Scientist: The target is Baculoviral IAP repeat containing 5a, from Petromyzontidae.

Target sequence: TTMEKYTQIGEEFYDLERRRKTYDDRWPFKENCACTPEQMAIAGFLHQPSDLELDAVICFFCFKELDGWEQDDVPLIEHKKHSSDCGFLTRKKEFEDLTVQEFISLETERQKNLLKKVISTKKTEFLHQADAVRRQLEQLHDL

Starting nanobody, numbered sequentially along the chain: EVQLVESGGGVVQPGGSLRLSCVASRIDYILDYIAWYRQTPGNQRDWLATIFDDNITAYADSVKGRFTVSRDNAKNTVYLQMNSLRPEDTALYYCRDKDYGYWGQGTLVTVSS

Here is the predicted structure of the unmutated complex.
């Protein structure tokens, strides 16, 4: 479900190698490009391919979703341009250097971002359902 | 409308060096997010390097260690320094503005003995 899509993005993705392993053969940019799987993972992105979008990705921290990549797109730059307030991008230390208190603060922010993403997605689903009902009512008026 | 203008191409022997320049046709257009490409006849353009701001750069594996992209903000110019040139580097070289997708007309580099 939509809820499961986002709640599956857990704390394991603070680990770079875990992010890198989300990229499979469907990722279209392998060599001679700025947006290799390694660079995508370094920038905080997880691969989320579908039949419609082979290059769809999501940030594990801010949950920003992006697609439509080009070979000269630098993932870190694209992340900064599309989600400049992301705590992953603005962090002052690498994760291995954080105190326990600093990590809890970051993870609390990530959990807030997750909740916001789930709520926003549910709202969008509700609006689509309402629009579908409205279209059905309009068809009844057409006789 | 903005056009990008490449310069600095020419003929050089293998092992030689060239520095290419990329400028905008309008003095009020600031170059910010720029990529370099090259193209041989009958082939698609190959990405070489990208620069954003002063210190964020990326390179294709084929040119890493030999080519360096840089910028001079006072001159609003982006450079591609090409060292240890090889015959396979012979191509038409382009810069591209990534913010709006503008391309230059290209500058020819020929590496031959």
């Amino acid at each position: 479900t939509t809820m499961e899509k986002y709640t599956q993005i857990g704390e394991e993705f603070y680990d770079l190698e875990r992010r890198r392993k989300t990229y499979d053969d469907r990722w279209p940019f392998k060599e001679n490009c700025a947006c290799t799987p390694e660079q995508m993972a370094i920038a905080g992105f997880l691969h989320q391919p579908s039949d419609l979008e082979l290059d769809a990705v999501i940030c594990f921290f801010c949950f920003k979703e992006l697609d439509g990549w080009e070979q000269d797109d630098v993932p870190l730059i694209e992340h900064k341009k599309h989600s400049s307030d992301c705590g992953f991008l603005t962090r002052k230390k690498e994760f291995e250097d954080l105190t326990v208190q600093e990590f809890i603060s970051l993870e609390t922010e990530r959990q807030k971002n997750l909740l916001k993403k789930v709520i926003s997605t549910k709202k969008t689903e509700f609006l689509h359902q309402a629009d579908a009902v409205r279209r059905q009512l309009e068809q009844l008026h057409d006789l | 409308e903005v056009q990008l203008v490449e310069s600095g191409g020419g003929v050089v022997q293998p092992g030689g060096s060239l520095r290419l320049s990329c400028v905008a046709s309008r003095i009020d257009y600031i170059l910010d997010y720029i990529a370099w490409y090259r193209q041989t006849p009958g082939n698609q353009r190959d990405w070489l390097a990208t620069i954003f701001d002063d210190n964020i750069t990326a390179y294709a594996d084929s040119v890493k260690g030999r080519f360096t992209v840089s910028r001079d903000n006072a001159k609003n110019t982006v450079y591609l320094q090409m060292n240890s040139l090889r015959p396979e580097d012979t191509a038409l070289y382009y810069c591209r503005d990534k913010d709006y997708g503008y391309w230059g007309q290209g500058t020819l580099v020929t590496v031959s003995s």

Colleague: All structures and outcomes here are computed predictions, with no experiment behind them.

Scientist: The first trial is I34T+R96K. Binder I34 in CDR1 has no steady contact, while R96 in CDR3 forms salt bridges with target E70 and D72. What is predicted for complex formation?

Colleague: It is predicted to be favoured, so this variant becomes the incumbent. T34 makes no steady contact, and K96 keeps the bridges. Lysine may fit this acidic loop better, but neither substitution can be credited alone.

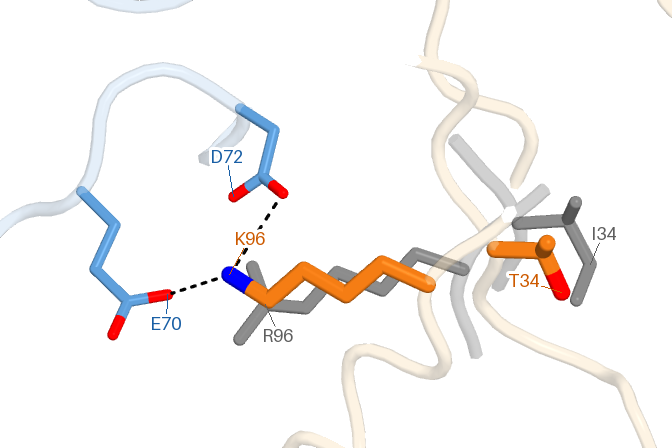
R96K and I34T with target E70 and D72, with old side chains gray, new ones orange and target residues blue. Only one of the repeated predictions is pictured each time, with dashes for its possible hydrogen bonds; a bond that most other predictions lack is treated as absent in the text.

Scientist: What happens to binding with K96H, replacing the lysine that bridges to target E70 and D72?

Colleague: It is predicted to fall sharply, so K96 stays. No reliable binding pose emerges. Histidine is shorter and mostly neutral, so it probably cannot sustain those bridges.

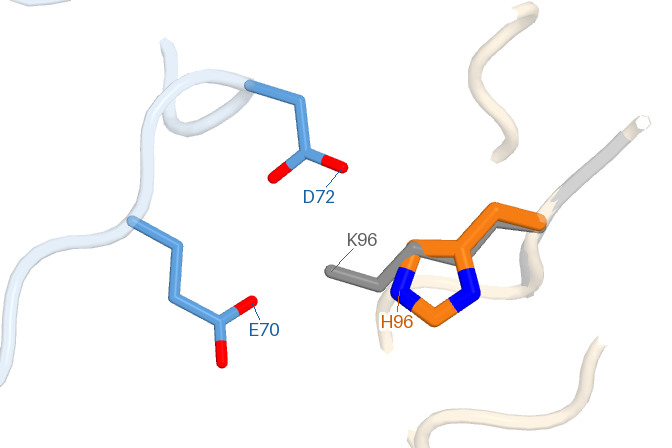
K96H laid onto the earlier design's pose, with target E70 and D72.

Scientist: Binder Y33 in CDR1 lies against target I77, E78 and K81, hydrogen bonding to E78. Is Y33K a downgrade from the incumbent?

Colleague: Yes, a large predicted downgrade, and it is dropped. The variant cannot be placed with confidence. Losing the ring may cost packing against the helix, and target K81 may repel the new charge.

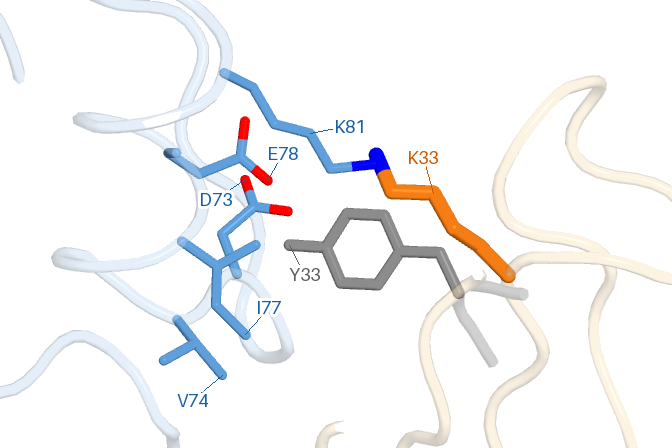
Y33K with target D73, V74, I77, E78 and K81.

Scientist: Binder F52 in CDR2 rests on target I77. Is binding better after F52D, or not?

Colleague: Better, by prediction, and this becomes the incumbent. D52 still touches I77 and adds a salt bridge to target K80. Binder D54 also gains a bridge to K80, and binder A58 settles against target V74. Negative charge probably suits this lysine-bearing helix.

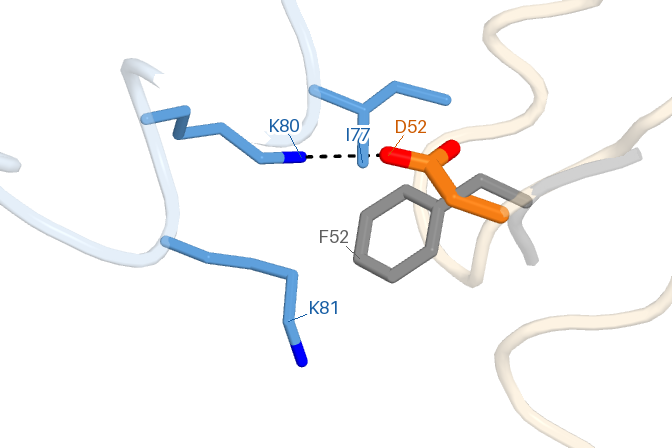
F52D with target I77, K80 and K81.

Scientist: Binder Y33 still contacts target I77, E78 and K81, and A58 in CDR2 meets target V74. Would Y33H+A58G disrupt binding?

Colleague: No, predicted binding improves, and both substitutions carry forward. H33 keeps only the I77 contact, losing the E78 hydrogen bond. G58 merely grazes V74, and binder W47 loses contact with target N32. These thinner contacts don't explain the gain, and neither substitution is isolated.

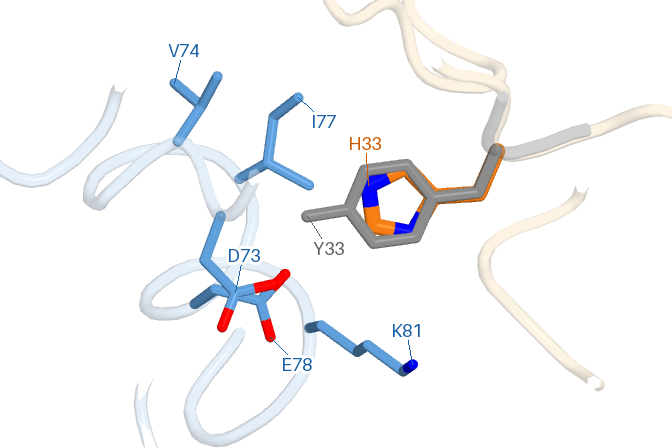
Y33H with target D73, V74, I77, E78 and K81.

Scientist: Binder T57 in CDR2 only brushes target V74. Any binding penalty from T57I?

Colleague: None is predicted, and no bonus either, so the incumbent stands. I57 has no lasting contact, which suggests this side chain contributes little.

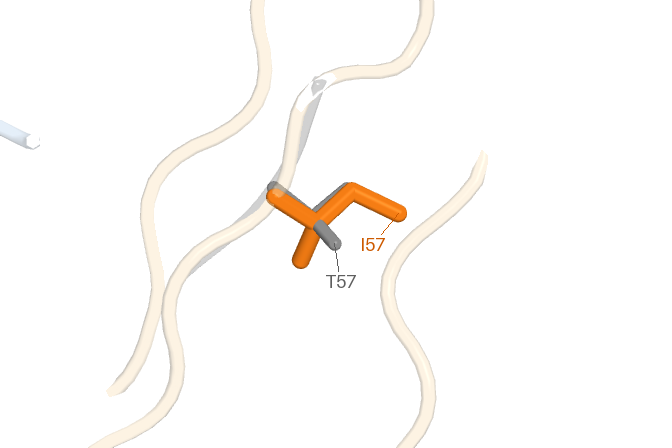
T57I, with no target residue close enough to draw.

Scientist: Binder D32 in CDR1 and G101 in CDR3 both lack steady target contacts. How should D32K+G101D affect complex formation?

Colleague: It is predicted to be about the same, and neither is kept. K32 stays out of contact. D101 comes near the like charge of target E70, apparently at little cost.

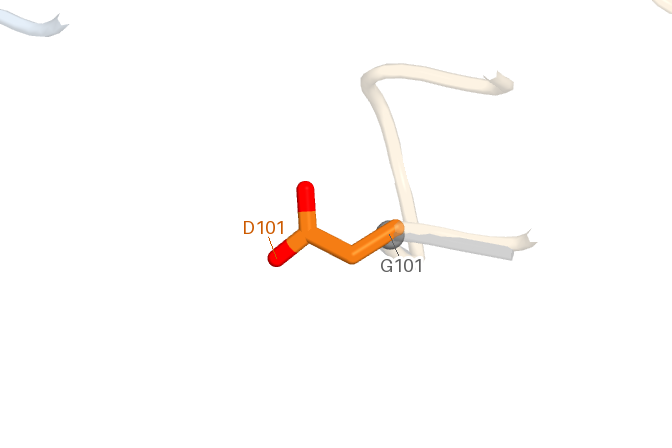
G101D, with no target residue within drawing range.

Scientist: Binder D53 in CDR2 has a salt bridge with target K80. What happens to binding in the D53Y variant?

Colleague: It is expected to go down, so D53 stays. Y53 finds no steady contact, and losing the charge pairing is the likely cause.

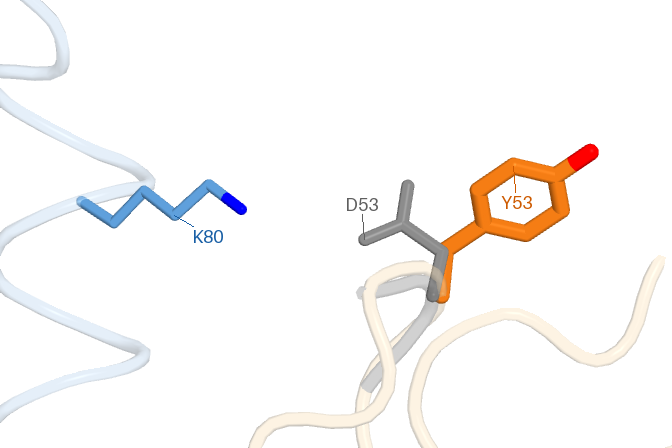
D53Y with target K80.

Scientist: Binder G58 grazes target V74, and D99 in CDR3 just reaches target K81. Should G58E+D99W count as a downgrade?

Colleague: Yes, a severe one in the predictions, and the incumbent holds. No dependable pose is found. Either larger side chain might crowd the interface, or the altered charges might matter, but the effects can't be separated.

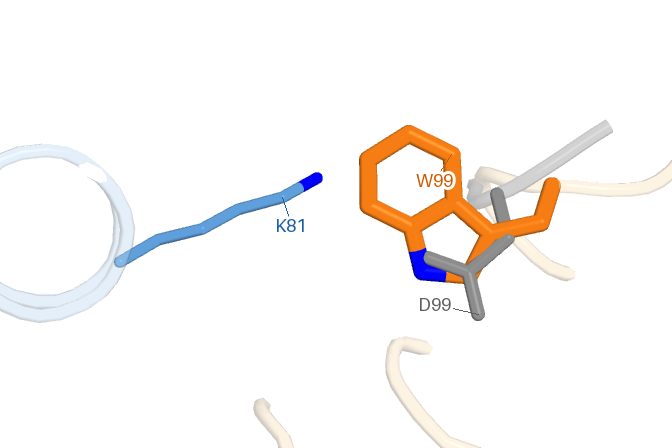
D99W laid onto the earlier design's pose, with target K81.

Scientist: Binder A35 in CDR1 sits against target D72. Is binding better after A35I?

Colleague: No, it is predicted to be far worse, so A35 remains. I35 still touches D72, but binder T50 loses its hydrogen bond to that residue's backbone. Binder K96 also loses its bridge to target E70, although binder K98 gains one. The branched side chain probably pushes the acidic loop out of register.

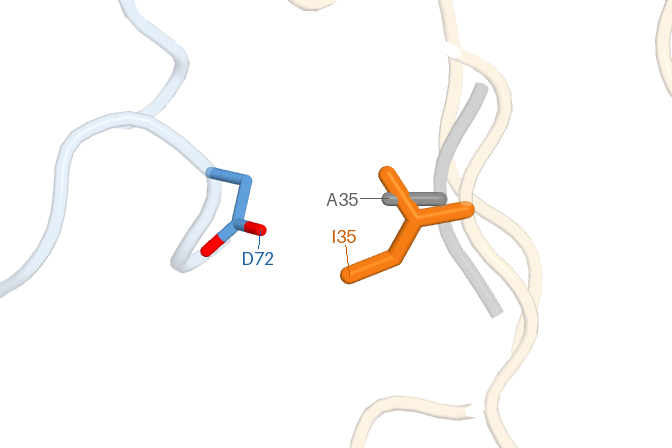
A35I with target D72.

Scientist: Neither binder I30 in CDR1 nor G101 touches the target consistently. Would I30P+G101D disrupt binding?

Colleague: No, modelled binding looks undisturbed, and the incumbent stays. P30 makes no steady contact, and D101 again lies near target E70. Binder W47 regains contact with target N32, without evident net benefit.

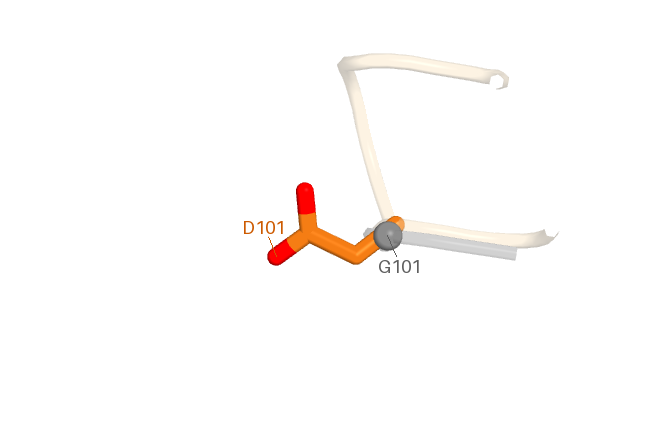
G101D, with no target residue near enough to show.

Scientist: Any penalty from I30P alone, given that binder I30 has no steady partner?

Colleague: Neither penalty nor bonus is predicted, so I30 is retained. Proline finds no partner either, and the loop seems to tolerate its stiffer backbone.

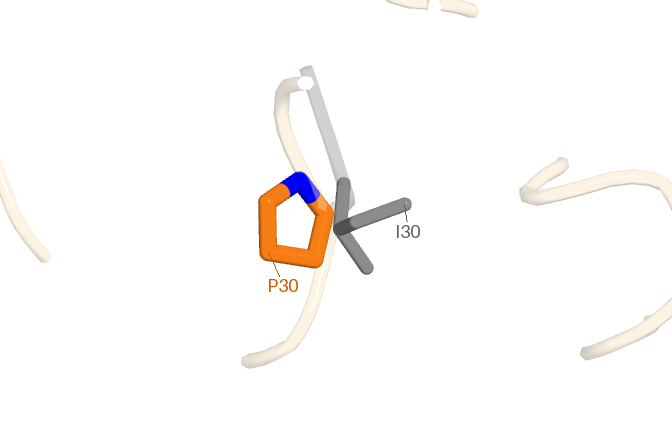
I30P, with no target residue close enough to draw.

Scientist: I30P+D32K changes two binder CDR1 residues that lack steady contacts. What is the outlook for complex formation?

Colleague: It is predicted to be essentially unaffected, and the incumbent is unchanged. Neither new residue engages the target, so both probably lie outside the interface.

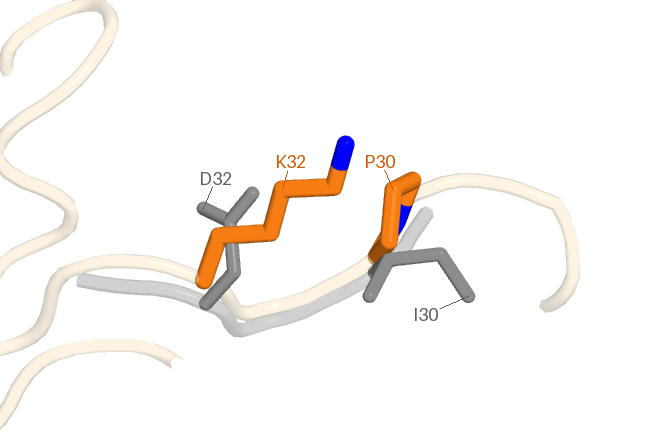
I30P and D32K, with no target residue within drawing range.

Scientist: Binder D52 touches target I77 and bridges to K80. What happens to binding with D52A?

Colleague: It is predicted to drop steeply, so D52 stays. A52 still meets I77, but the bridge is gone. Binder D53 also loses its bridge to K80, and binder I56 its packing there. Aspartate outperforms both phenylalanine and alanine, plausibly because its charge holds K80 in place for its neighbours.

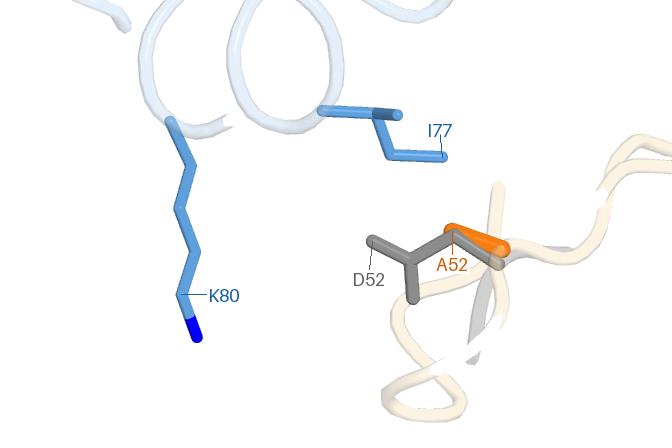
D52A with target I77 and K80.

Scientist: Binder H33 leans on target I77, and binder A35 on target D72. Is H33M+A35R a downgrade?

Colleague: Yes, a large predicted downgrade, and both are discarded. The pose becomes uncertain. Given A35I, arginine may well be too bulky, though losing the ring at binder position 33 could also contribute.

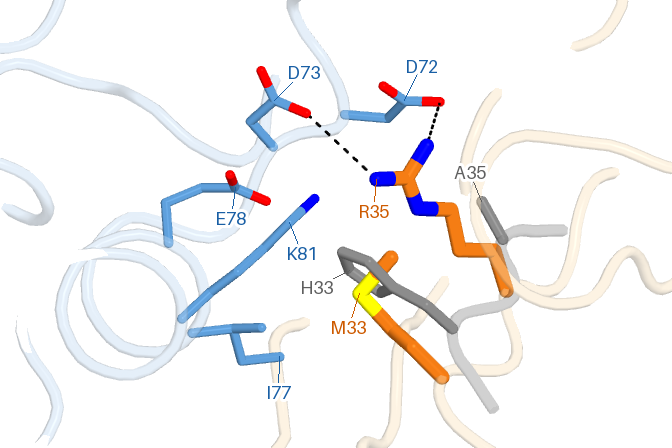
A35R and H33M with target D72, D73, I77, E78 and K81.

Scientist: Binder T57 skims target V74, and binder G101 has no steady contact. Is binding better after T57I+G101D, or not?

Colleague: Not better; it is predicted to be about unchanged, and neither is adopted. I57 makes no steady contact, and D101 sits near the like-charged target E70, consistent with their earlier neutral trials.

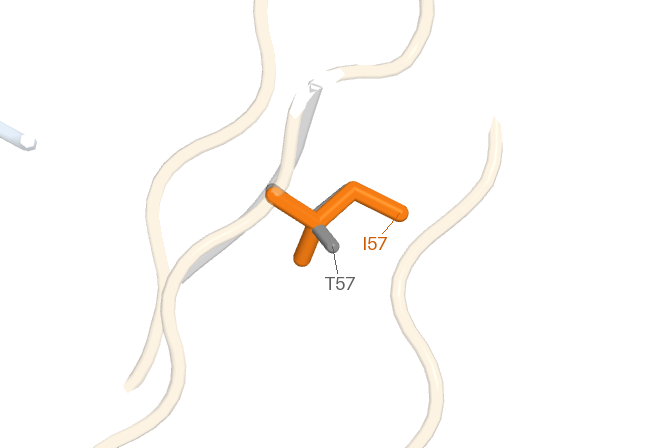
T57I, with no target residue near enough to show.

Scientist: Which design is best overall?

Colleague: The incumbent, carrying Y33H+I34T+F52D+A58G+R96K. It is predicted to bind far better than the starting design, with a confidently modelled interface.

Its sequence: EVQLVESGGGVVQPGGSLRLSCVASRIDYILDHTAWYRQTPGNQRDWLATIDDDNITGYADSVKGRFTVSRDNAKNTVYLQMNSLRPEDTALYYCKDKDYGYWGQGTLVTVSS

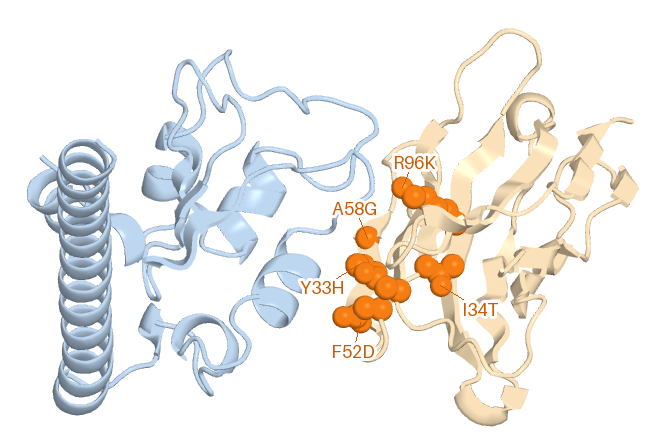
The whole final complex, with the target pale blue, the binder pale orange and side chains that differ from the start as orange spheres.

Scientist: What does this target want from a binder?

Colleague: The predictions favour complementary charge at two patches. At the target's acidic loop, binder K96 pairs with E70 and D72, and binder K98 with D72 and D73. Target D72 also nestles against the binder's small A35 and takes hydrogen bonds from its Y37 and T50 hydroxyl-bearing residues. The binder's aromatic framework residue W47 covers target C33, A34, Q71 and D72.

On the target's helix, K80 favours acidic partners, here binder D52, D53 and D54. Beside them, the ring of binder H33 meets target I77, and hydrophobic binder I56 lies across target L76, I77 and K80.

In the binder, the predictions argue against removing the charge at 52, 53 or 96, adding bulk at 35, placing lysine at 33, or combining G58E with D99W. The substitutions tried at 30, 32, 57 and 101 make little predicted difference.